The target is a VRR-NUC domain-containing protein from Rogunavirinae.

Target sequence: MVKVFHDKTSTDKAKEVVHQINSIAWVRHNHPEIFAFHVKNEGLKSIGTAMKDKQEGVIKGVSDILLIGPNGFAAIELKRAIKSDSKVSKEQKEFLEKVSETGGYAAICYGFEMFKLAIADYLSNSTNC

Starting minibinder sequence: MSEELDAVFLAMLEQLAREGAEDEIRRELMRRALRAARRHTSSPYVRRLVREYAERFGIDLDQ

Folding the sequences together gives this model.
Amino acid sequence: MVKVFHDKTSTDKAKEVVHQINSIAWVRHNHPEIFAFHVKNEGLKSIGTAMKDKQEGVIKGVSDILLIGPNGFAAIELKRAIKSDSKVSKEQKEFLEKVSETGGYAAICYGFEMFKLAIADYLSNSTNC
Amino acid sequence: MSEELDAVFLAMLEQLAREGAEDEIRRELMRRALRAARRHTSSPYVRRLVREYAERFGIDLDQ
């Protein structure tokens, strides 16, 4: 099940990249038991090429933040805090659903404050993979 | 399974290897990532890389 974290009252207009930087820095500082990173499209293209002789495959929908920790693998799609400022693509929803179907944690977070809630929720699930 | 998940696991393993697995917390994180990749992949290429990373970092995947 893909979880959604949204604060309808938010007036935070920060761009997605600000939320991403803050989220990675915060989780790495506050939760050393979690390894979180932002995957860049260039890295995914390079990996896609290595998986095939001649890369043309499009790796779409991969979430902005990936992590591994005490309760397993997670993918978190990070958006701006104000929901109307961005959209979640079909490919992003499909990727998150695939993560959930494999037993991973999948969430959509509208902003850095919602990312922090998602991490708390992730850690509250006691199953180790 | 999907090429997207294979790519994600490889990206994670590459990033963990780049940042290093020198302390016990980082070694456990690498171990968890390797076990997750092994469990979920159907790609012989990914499976081989998991073994190579495990050997490089001296990580026992069977415990």
């Amino acid at each position: 099940m893909v979880k959604v974290f949204h604060d309808k009252t938010s007036t935070d207009k920060a761009k997605e990249v600000v939320h991403q930087i803050n989220s990675i820095a915060w989780v790495r500082h506050n939760h050393p038991e979690i390894f979180a990173f932002h995957v860049k499209n260039e890295g995914l293209k390079s990996i896609g090429t290595a998986m095939k002789d001649k890369q043309e495959g499009v790796i779409k929908g991969v979430s902005d933040i990936l992590l591994i920790g005490p309760n397993g693998f997670a993918a978190i799609e990070l958006k701006r805090a104000i929901k109307s400022d961005s959209k979640v693509s079909k490919e992003q929803k499909e990727f998150l659903e695939k993560v959930s179907e494999t037993g991973g944690y999948a969430a959509i977070c509208y902003g850095f404050e919602m990312f922090k809630l998602a991490i708390a929720d992730y850690l509250s699930n006691s199953t180790n993979c | 399974m999907s090429e997207e998940l294979d790519a994600v696991f490889l990206a994670m393993l590459e990033q963990l290897a780049r940042e290093g697995a020198e302390d016990e917390i980082r070694r456990e994180l690498m171990r968890r990532a390797l076990r997750a990749a092994r469990r979920h992949t159907s790609s012989p290429y990914v499976r081989r890389l998991v073994r190579e990373y495990a050997e490089r970092f001296g990580i026992d995947l069977d415990q």

All structures here are modeled, and every effect on binding is a prediction drawn from them, not a measurement.

The first step, Leu5→Val in the binder's first helix, gives a design predicted to bind worse. Leucine rests against target Phe95, whereas the shorter valine only grazes Phe95, Lys98 and Val99. Binder Ala11 and Met12 also lose hydrophobic contacts, suggesting a looser fit in this setting. The starting design remains the current lead.

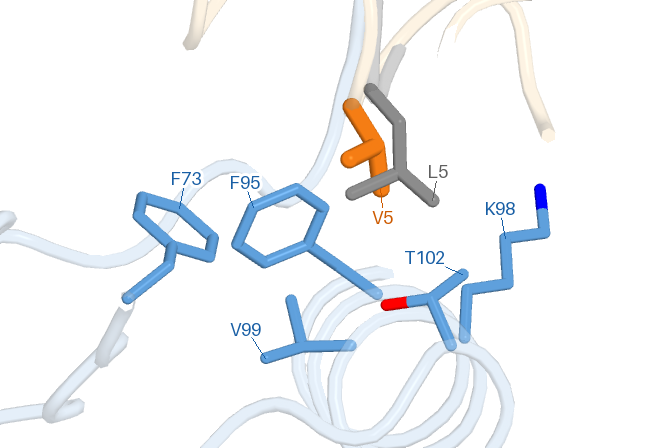
Leu5→Val, with the old side chain in gray, the new one in orange, and target residues including Phe95, Lys98 and Val99 in blue. These views use one predicted model apiece and draw its polar contacts as dashes; a bond that most other predictions lack is treated as absent in the text.

With Glu4→Ala and Ser43→Asn together, the design is predicted to bind better. In the first helix, Ala4 gives up a salt bridge to target Lys98 but stays against Phe95, while Asn43, in a binder loop, gains a faint contact with target Met51. Binder Leu5, Ala7 and His40 pick up contacts, and Ala11 and Met12 lose some. Neither mutation can be credited alone, and both are carried forward.

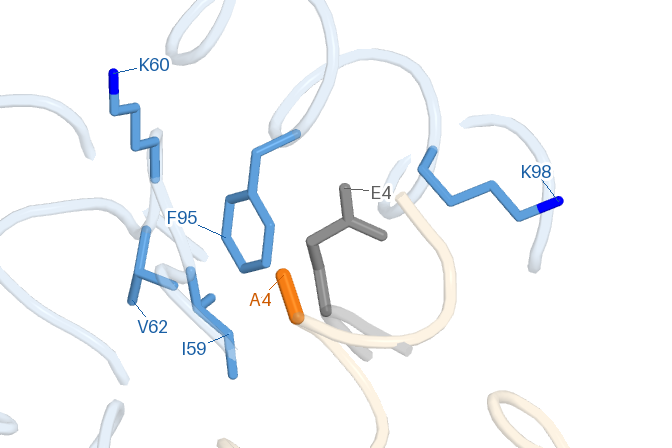
Glu4→Ala beside target Val62, Phe95 and Lys98.

Met12→Phe is predicted to bind much worse. This first-helix methionine lies in a hydrophobic patch formed by target Phe35, Phe37, Ile68 and Phe73. Phenylalanine keeps these partners and adds Leu66 and Leu67, although binder Ala7 and His40 each lose a contact. A rigid ring may fit the patch less comfortably than a flexible chain, even while touching more of it.

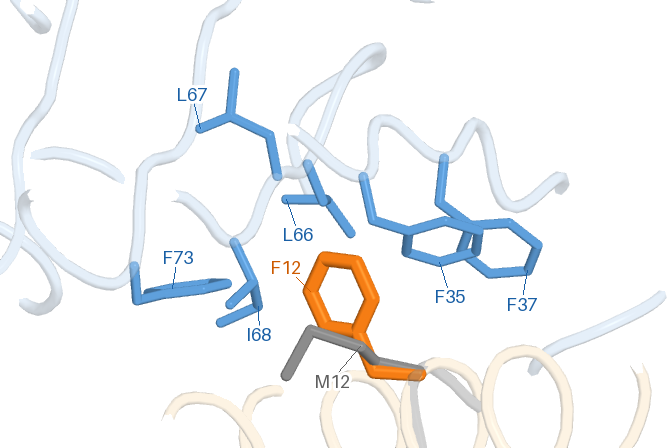
Met12→Phe among target Phe35, Phe37, Ile68 and Phe73.

Pairing Ser2→Tyr with Glu19→Arg leaves predicted binding about the same. Near the binder's N-terminus, serine only brushes target Lys98, while tyrosine lies across Ile47, Gly48, Met51, Asp53 and Ile59 and hydrogen-bonds to the Gly48 backbone. In the first helix, Arg19 sits more firmly on target Phe35 than glutamate does. The added contacts bring no net gain, and the pair is set aside.

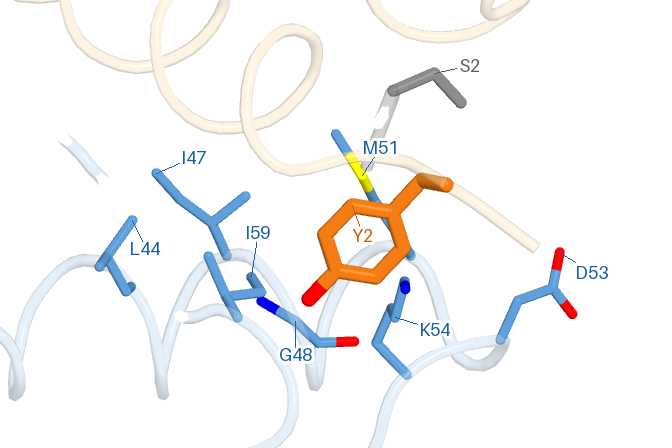
Ser2→Tyr near target Ile47, Gly48 and Met51, with the old binder laid onto the new pose.

The next mutation, Leu16→Ile in the first helix, is predicted to bind worse. Both isomers touch target Phe35, but binder Met12 and His40 lose target Phe73, while binder Arg32 gains contact with target Gly69. Branching close to the backbone may disturb how the surrounding side chains settle.

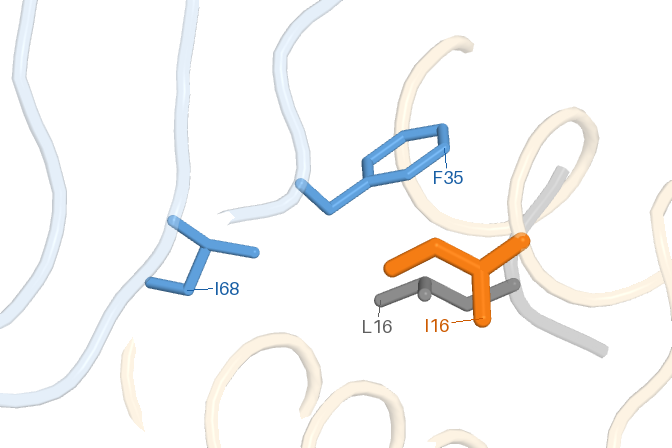
Leu16→Ile beside target Phe35 and Ile68.

A design carrying Phe9→Ile is predicted to bind much worse. Phenylalanine reaches from the first helix to target Phe73, whereas isoleucine finds no lasting partner. Binder Leu5 also loses target Phe95 and Lys98, and binder His40 loses Phe73, so the aromatic pairing seems to support the neighboring contacts.

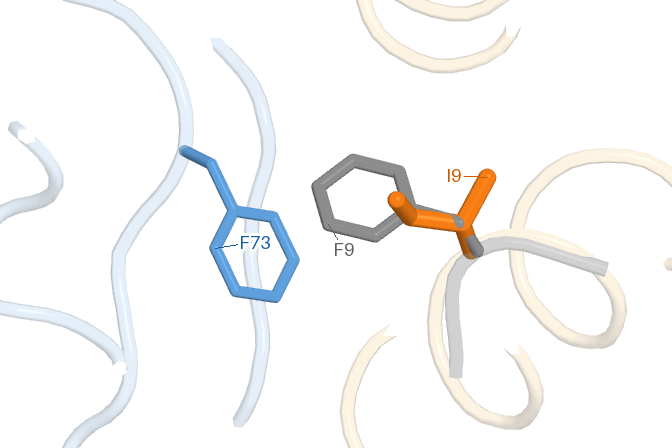
Phe9→Ile opposite target Phe73.

When Ser2→Tyr is combined with Asp6→Ile, the design is predicted to bind worse. This time the tyrosine has no stable contact, so its earlier placement is not dependable. Ile6 meets target Met51 from the first helix, as aspartate does, and binder Ala7 loses target Ile47. The cost cannot be assigned to either mutation alone.

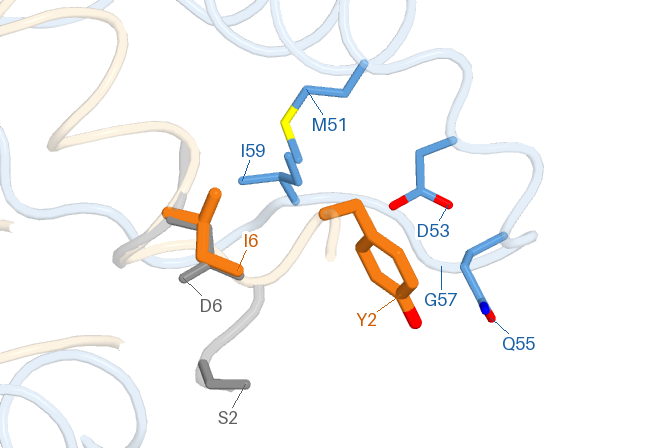
Ser2→Tyr and Asp6→Ile with target Met51, Asp53 and Ile59, the old binder superimposed on the new pose.

Glu3→Trp and Phe9→Asn, both in the first helix, are together predicted to bind much worse. Glutamate only skims target Met51 and Ile59, while tryptophan covers Gly48, Met51, Gln55 and Val58. The small, polar Asn9, however, scarcely reaches target Phe73, and binder Leu5 again loses target Phe95. Given the isoleucine result, removal of the Phe9 ring is the likelier cause.

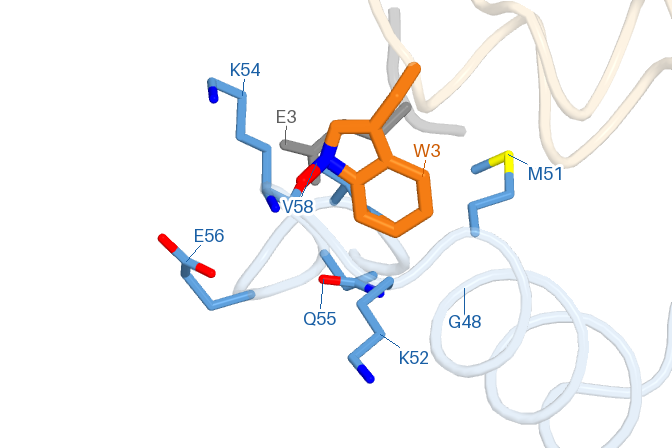
Glu3→Trp near target Gly48, Met51, Gln55 and Val58.

In the second helix, Leu29→Met makes little difference to predicted binding. Leucine contacts target Ile34, Phe35 and Ile68; methionine keeps Phe35 and exchanges the others for Glu33. Binder Arg32 loses a hydrogen bond to the target backbone as binder Arg39 gains one. These trades may cancel, and the current lead keeps leucine.

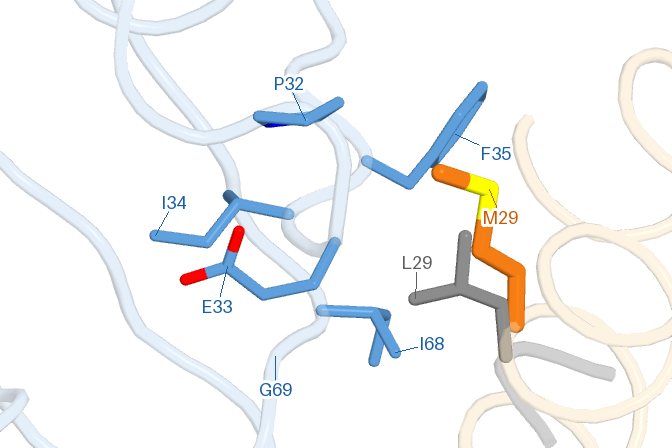
Leu29→Met beside target Glu33, Ile34, Phe35 and Ile68.

Phe9→Leu is predicted to bind worse. Leucine fails to hold the ring's contact with target Phe73, and binder Leu5, Met12 and His40 each lose a partner. Hydrophobicity alone appears insufficient at this position.

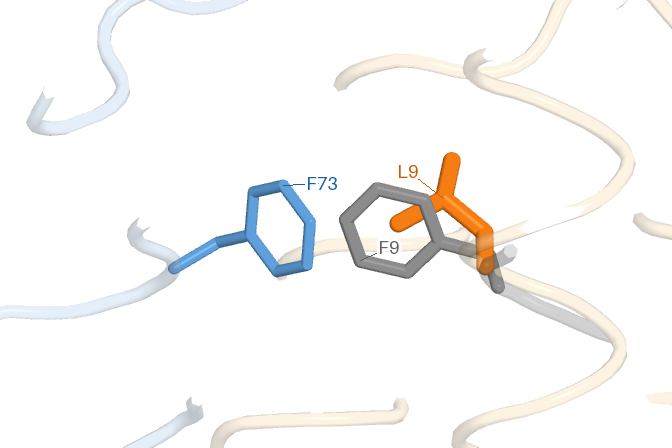
Phe9→Leu with target Phe73.

Made together, Phe9→Leu and Glu19→Ser are also predicted to bind worse than the current lead. Ser19 gives up a marginal contact with target Phe35. Leu9 does reach target Phe73 here, yet binder Leu5, Met12 and His40 suffer the same losses as before. This suggests that the ring's shape matters beyond simply making contact.

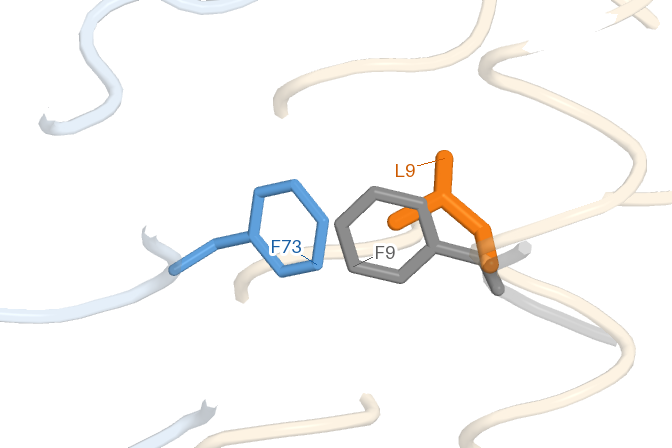
Phe9→Leu in the double mutant, shown with target Phe73.

After Arg39→Ser, the design is predicted to bind about equally well. This second-helix arginine has only glancing contacts with target Thr102, Gly103, Asn128 and Cys129, and serine retains just the one with Thr102. The long, charged side chain seems to contribute little, and the mutation is not adopted.

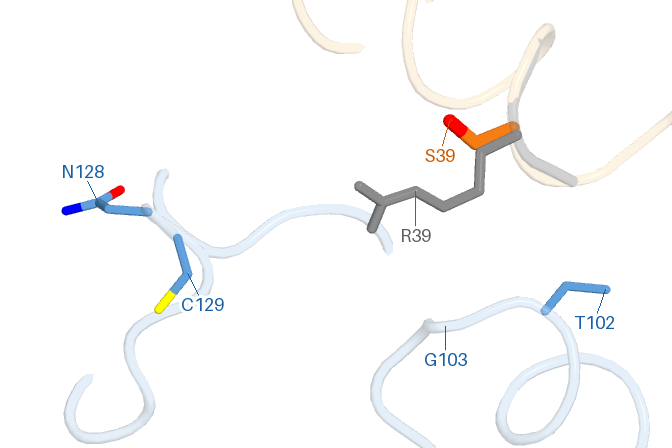
Arg39→Ser near target Thr102, Gly103, Asn128 and Cys129.

Leu5→Val, now made alongside Ala4 and Asn43, is predicted to bind better. The binder shifts its pose, and position 5 moves from target Phe95 and Lys98 to Phe73 and Thr102. Binder Ala11 gains target Phe37 and binder Met12 gains target Leu67, though some other first-helix contacts lapse. The contrast with the first step suggests that valine helps only when the surrounding sequence permits this new seating. Val5 joins the current lead.

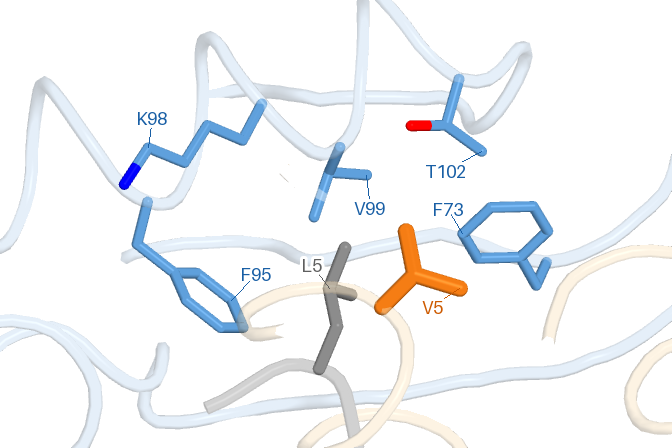
Leu5→Val among target Phe73, Phe95, Lys98 and Thr102.

Midway along the first helix, Ala11→Leu yields a design predicted to bind better. Alanine touches target Phe37 and Ile47; leucine keeps both and extends to Val39, Gly43, Leu44 and Leu66. Binder Ala7 also gains target Met51. The larger aliphatic side chain probably fills a hydrophobic recess that a methyl group leaves mostly empty, and it is carried forward.

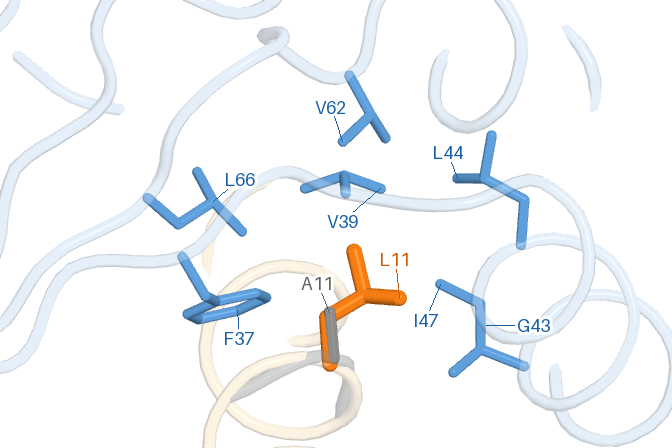
Ala11→Leu among target Phe37, Val39, Leu44, Ile47 and Leu66.

Glu14→Arg leaves predicted binding essentially unchanged. The first-helix glutamate has no consistent partner, while arginine hydrogen-bonds to the backbone of target Ser46. Such a bond may do little more than replace one to water. The current lead retains glutamate.

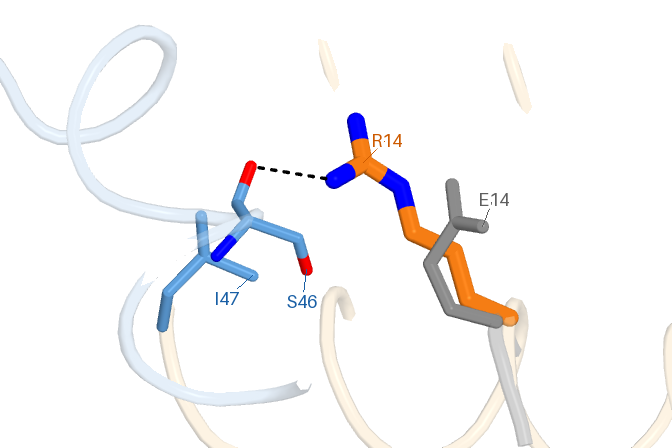
Glu14→Arg near target Ser46 and Ile47.

With Ala4→Leu, the design is predicted to bind much worse. Leucine keeps alanine's contacts with target Phe95 and Lys98 and adds Val58, but binder Val5 loses target Phe73 and binder Ala7 loses target Met51. Extra bulk may nudge the helix out of place, although the contacts do not fully explain so large a penalty.

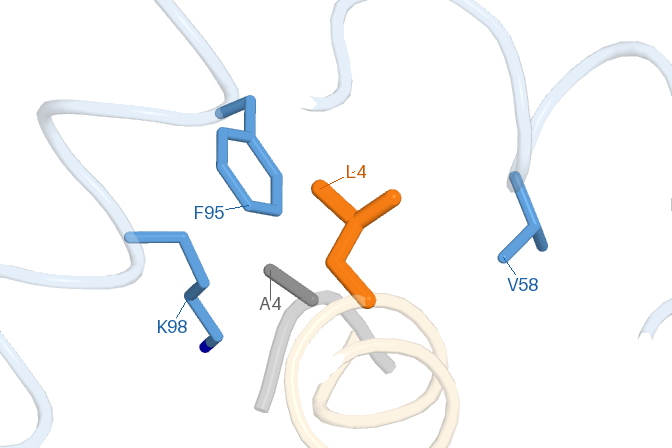
Ala4→Leu beside target Val58, Phe95 and Lys98.

Glu3→Pro is predicted to bind about as well as the current lead and is not kept. Proline preserves the contact with target Gln55 and adds Val58. It is probably tolerated because the first turn of a helix does not need the backbone NH that proline lacks.

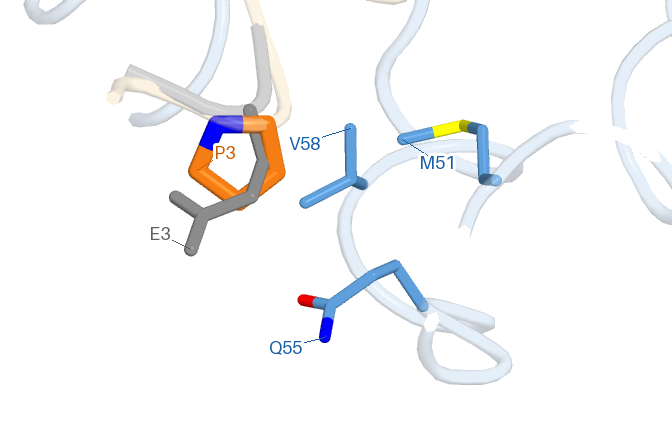
Glu3→Pro near target Met51, Gln55 and Val58.

At the same position, Glu3→Leu has no appreciable effect on predicted binding. Leucine exchanges target Gln55 for Met51, Lys54 and Val58. Added hydrophobic surface seems to earn little at this end of the helix, and glutamate stays.

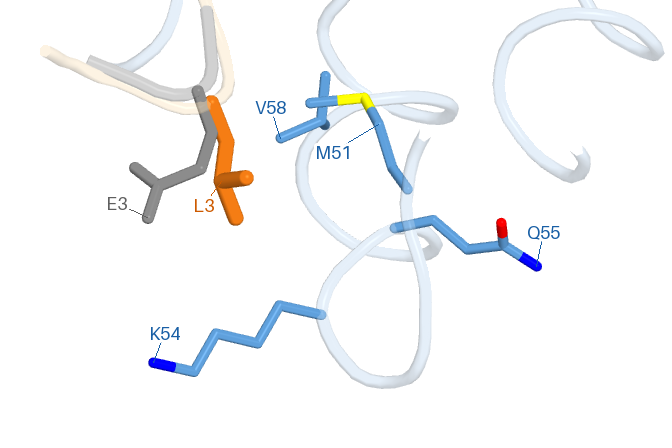
Glu3→Leu with target Met51, Lys54, Gln55 and Val58.

Combining Glu3→Pro with Glu14→Arg gives a design predicted to bind much like the current lead. Pro3 again adds target Val58 to Gln55, and Arg14 hydrogen-bonds to both the backbone and side chain of target Ser46. Two individually neutral mutations remain neutral together, and neither is adopted.

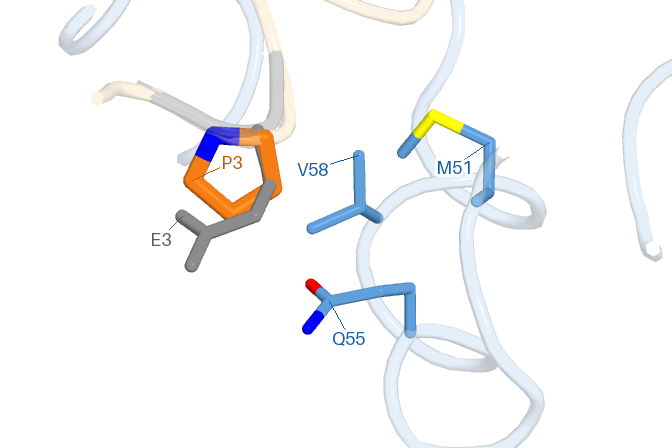
Glu3→Pro in the double mutant, beside target Met51, Gln55 and Val58.

The best design overall carries Glu4→Ala, Leu5→Val, Ala11→Leu and Ser43→Asn. It is predicted to bind much better than the starting design, and its interface is modeled with confidence.

Final sequence: MSEAVDAVFLLMLEQLAREGAEDEIRRELMRRALRAARRHTSNPYVRRLVREYAERFGIDLDQ

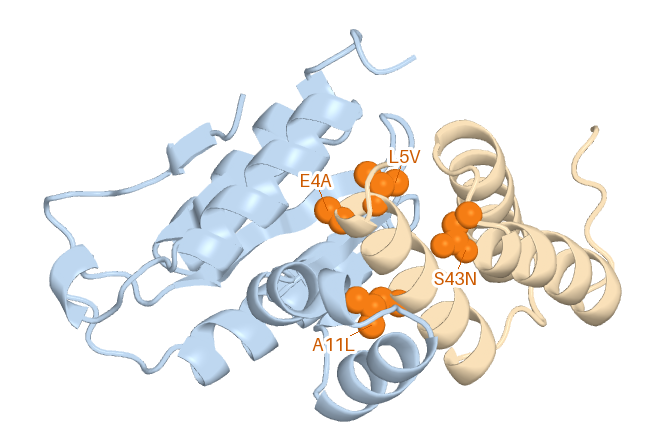
The whole final complex, with the target in pale blue, the binder in pale orange, and side chains that differ from the start as orange spheres.

For this target, the predictions favor a binder whose first helix presents a closely fitted hydrophobic face. Its central features are an aromatic Phe9 against target Phe73, an aliphatic Leu11 among target Phe37, Val39, Leu44, Ile47 and Leu66, a flexible Met12 by target Phe37, Leu67 and Ile68, and Leu16 on target Phe35. A small alanine suits binder position 4, and valine suits position 5 once Ala4 and Asn43 are present. The second helix adds support, with Leu29 on target Ile34 and Phe35, Arg32 on target Ile68, and His40 on target Phe73.

The predictions disfavor removing the ring at binder position 9, enlarging position 4 to leucine or position 12 to phenylalanine, and placing isoleucine at position 16. Added contacts at binder positions 2, 3, 14 and 19 bring no clear reward. Among the mutations tried, extra hydrophobic bulk improves predicted binding only at position 11, where the target appears to have room for it.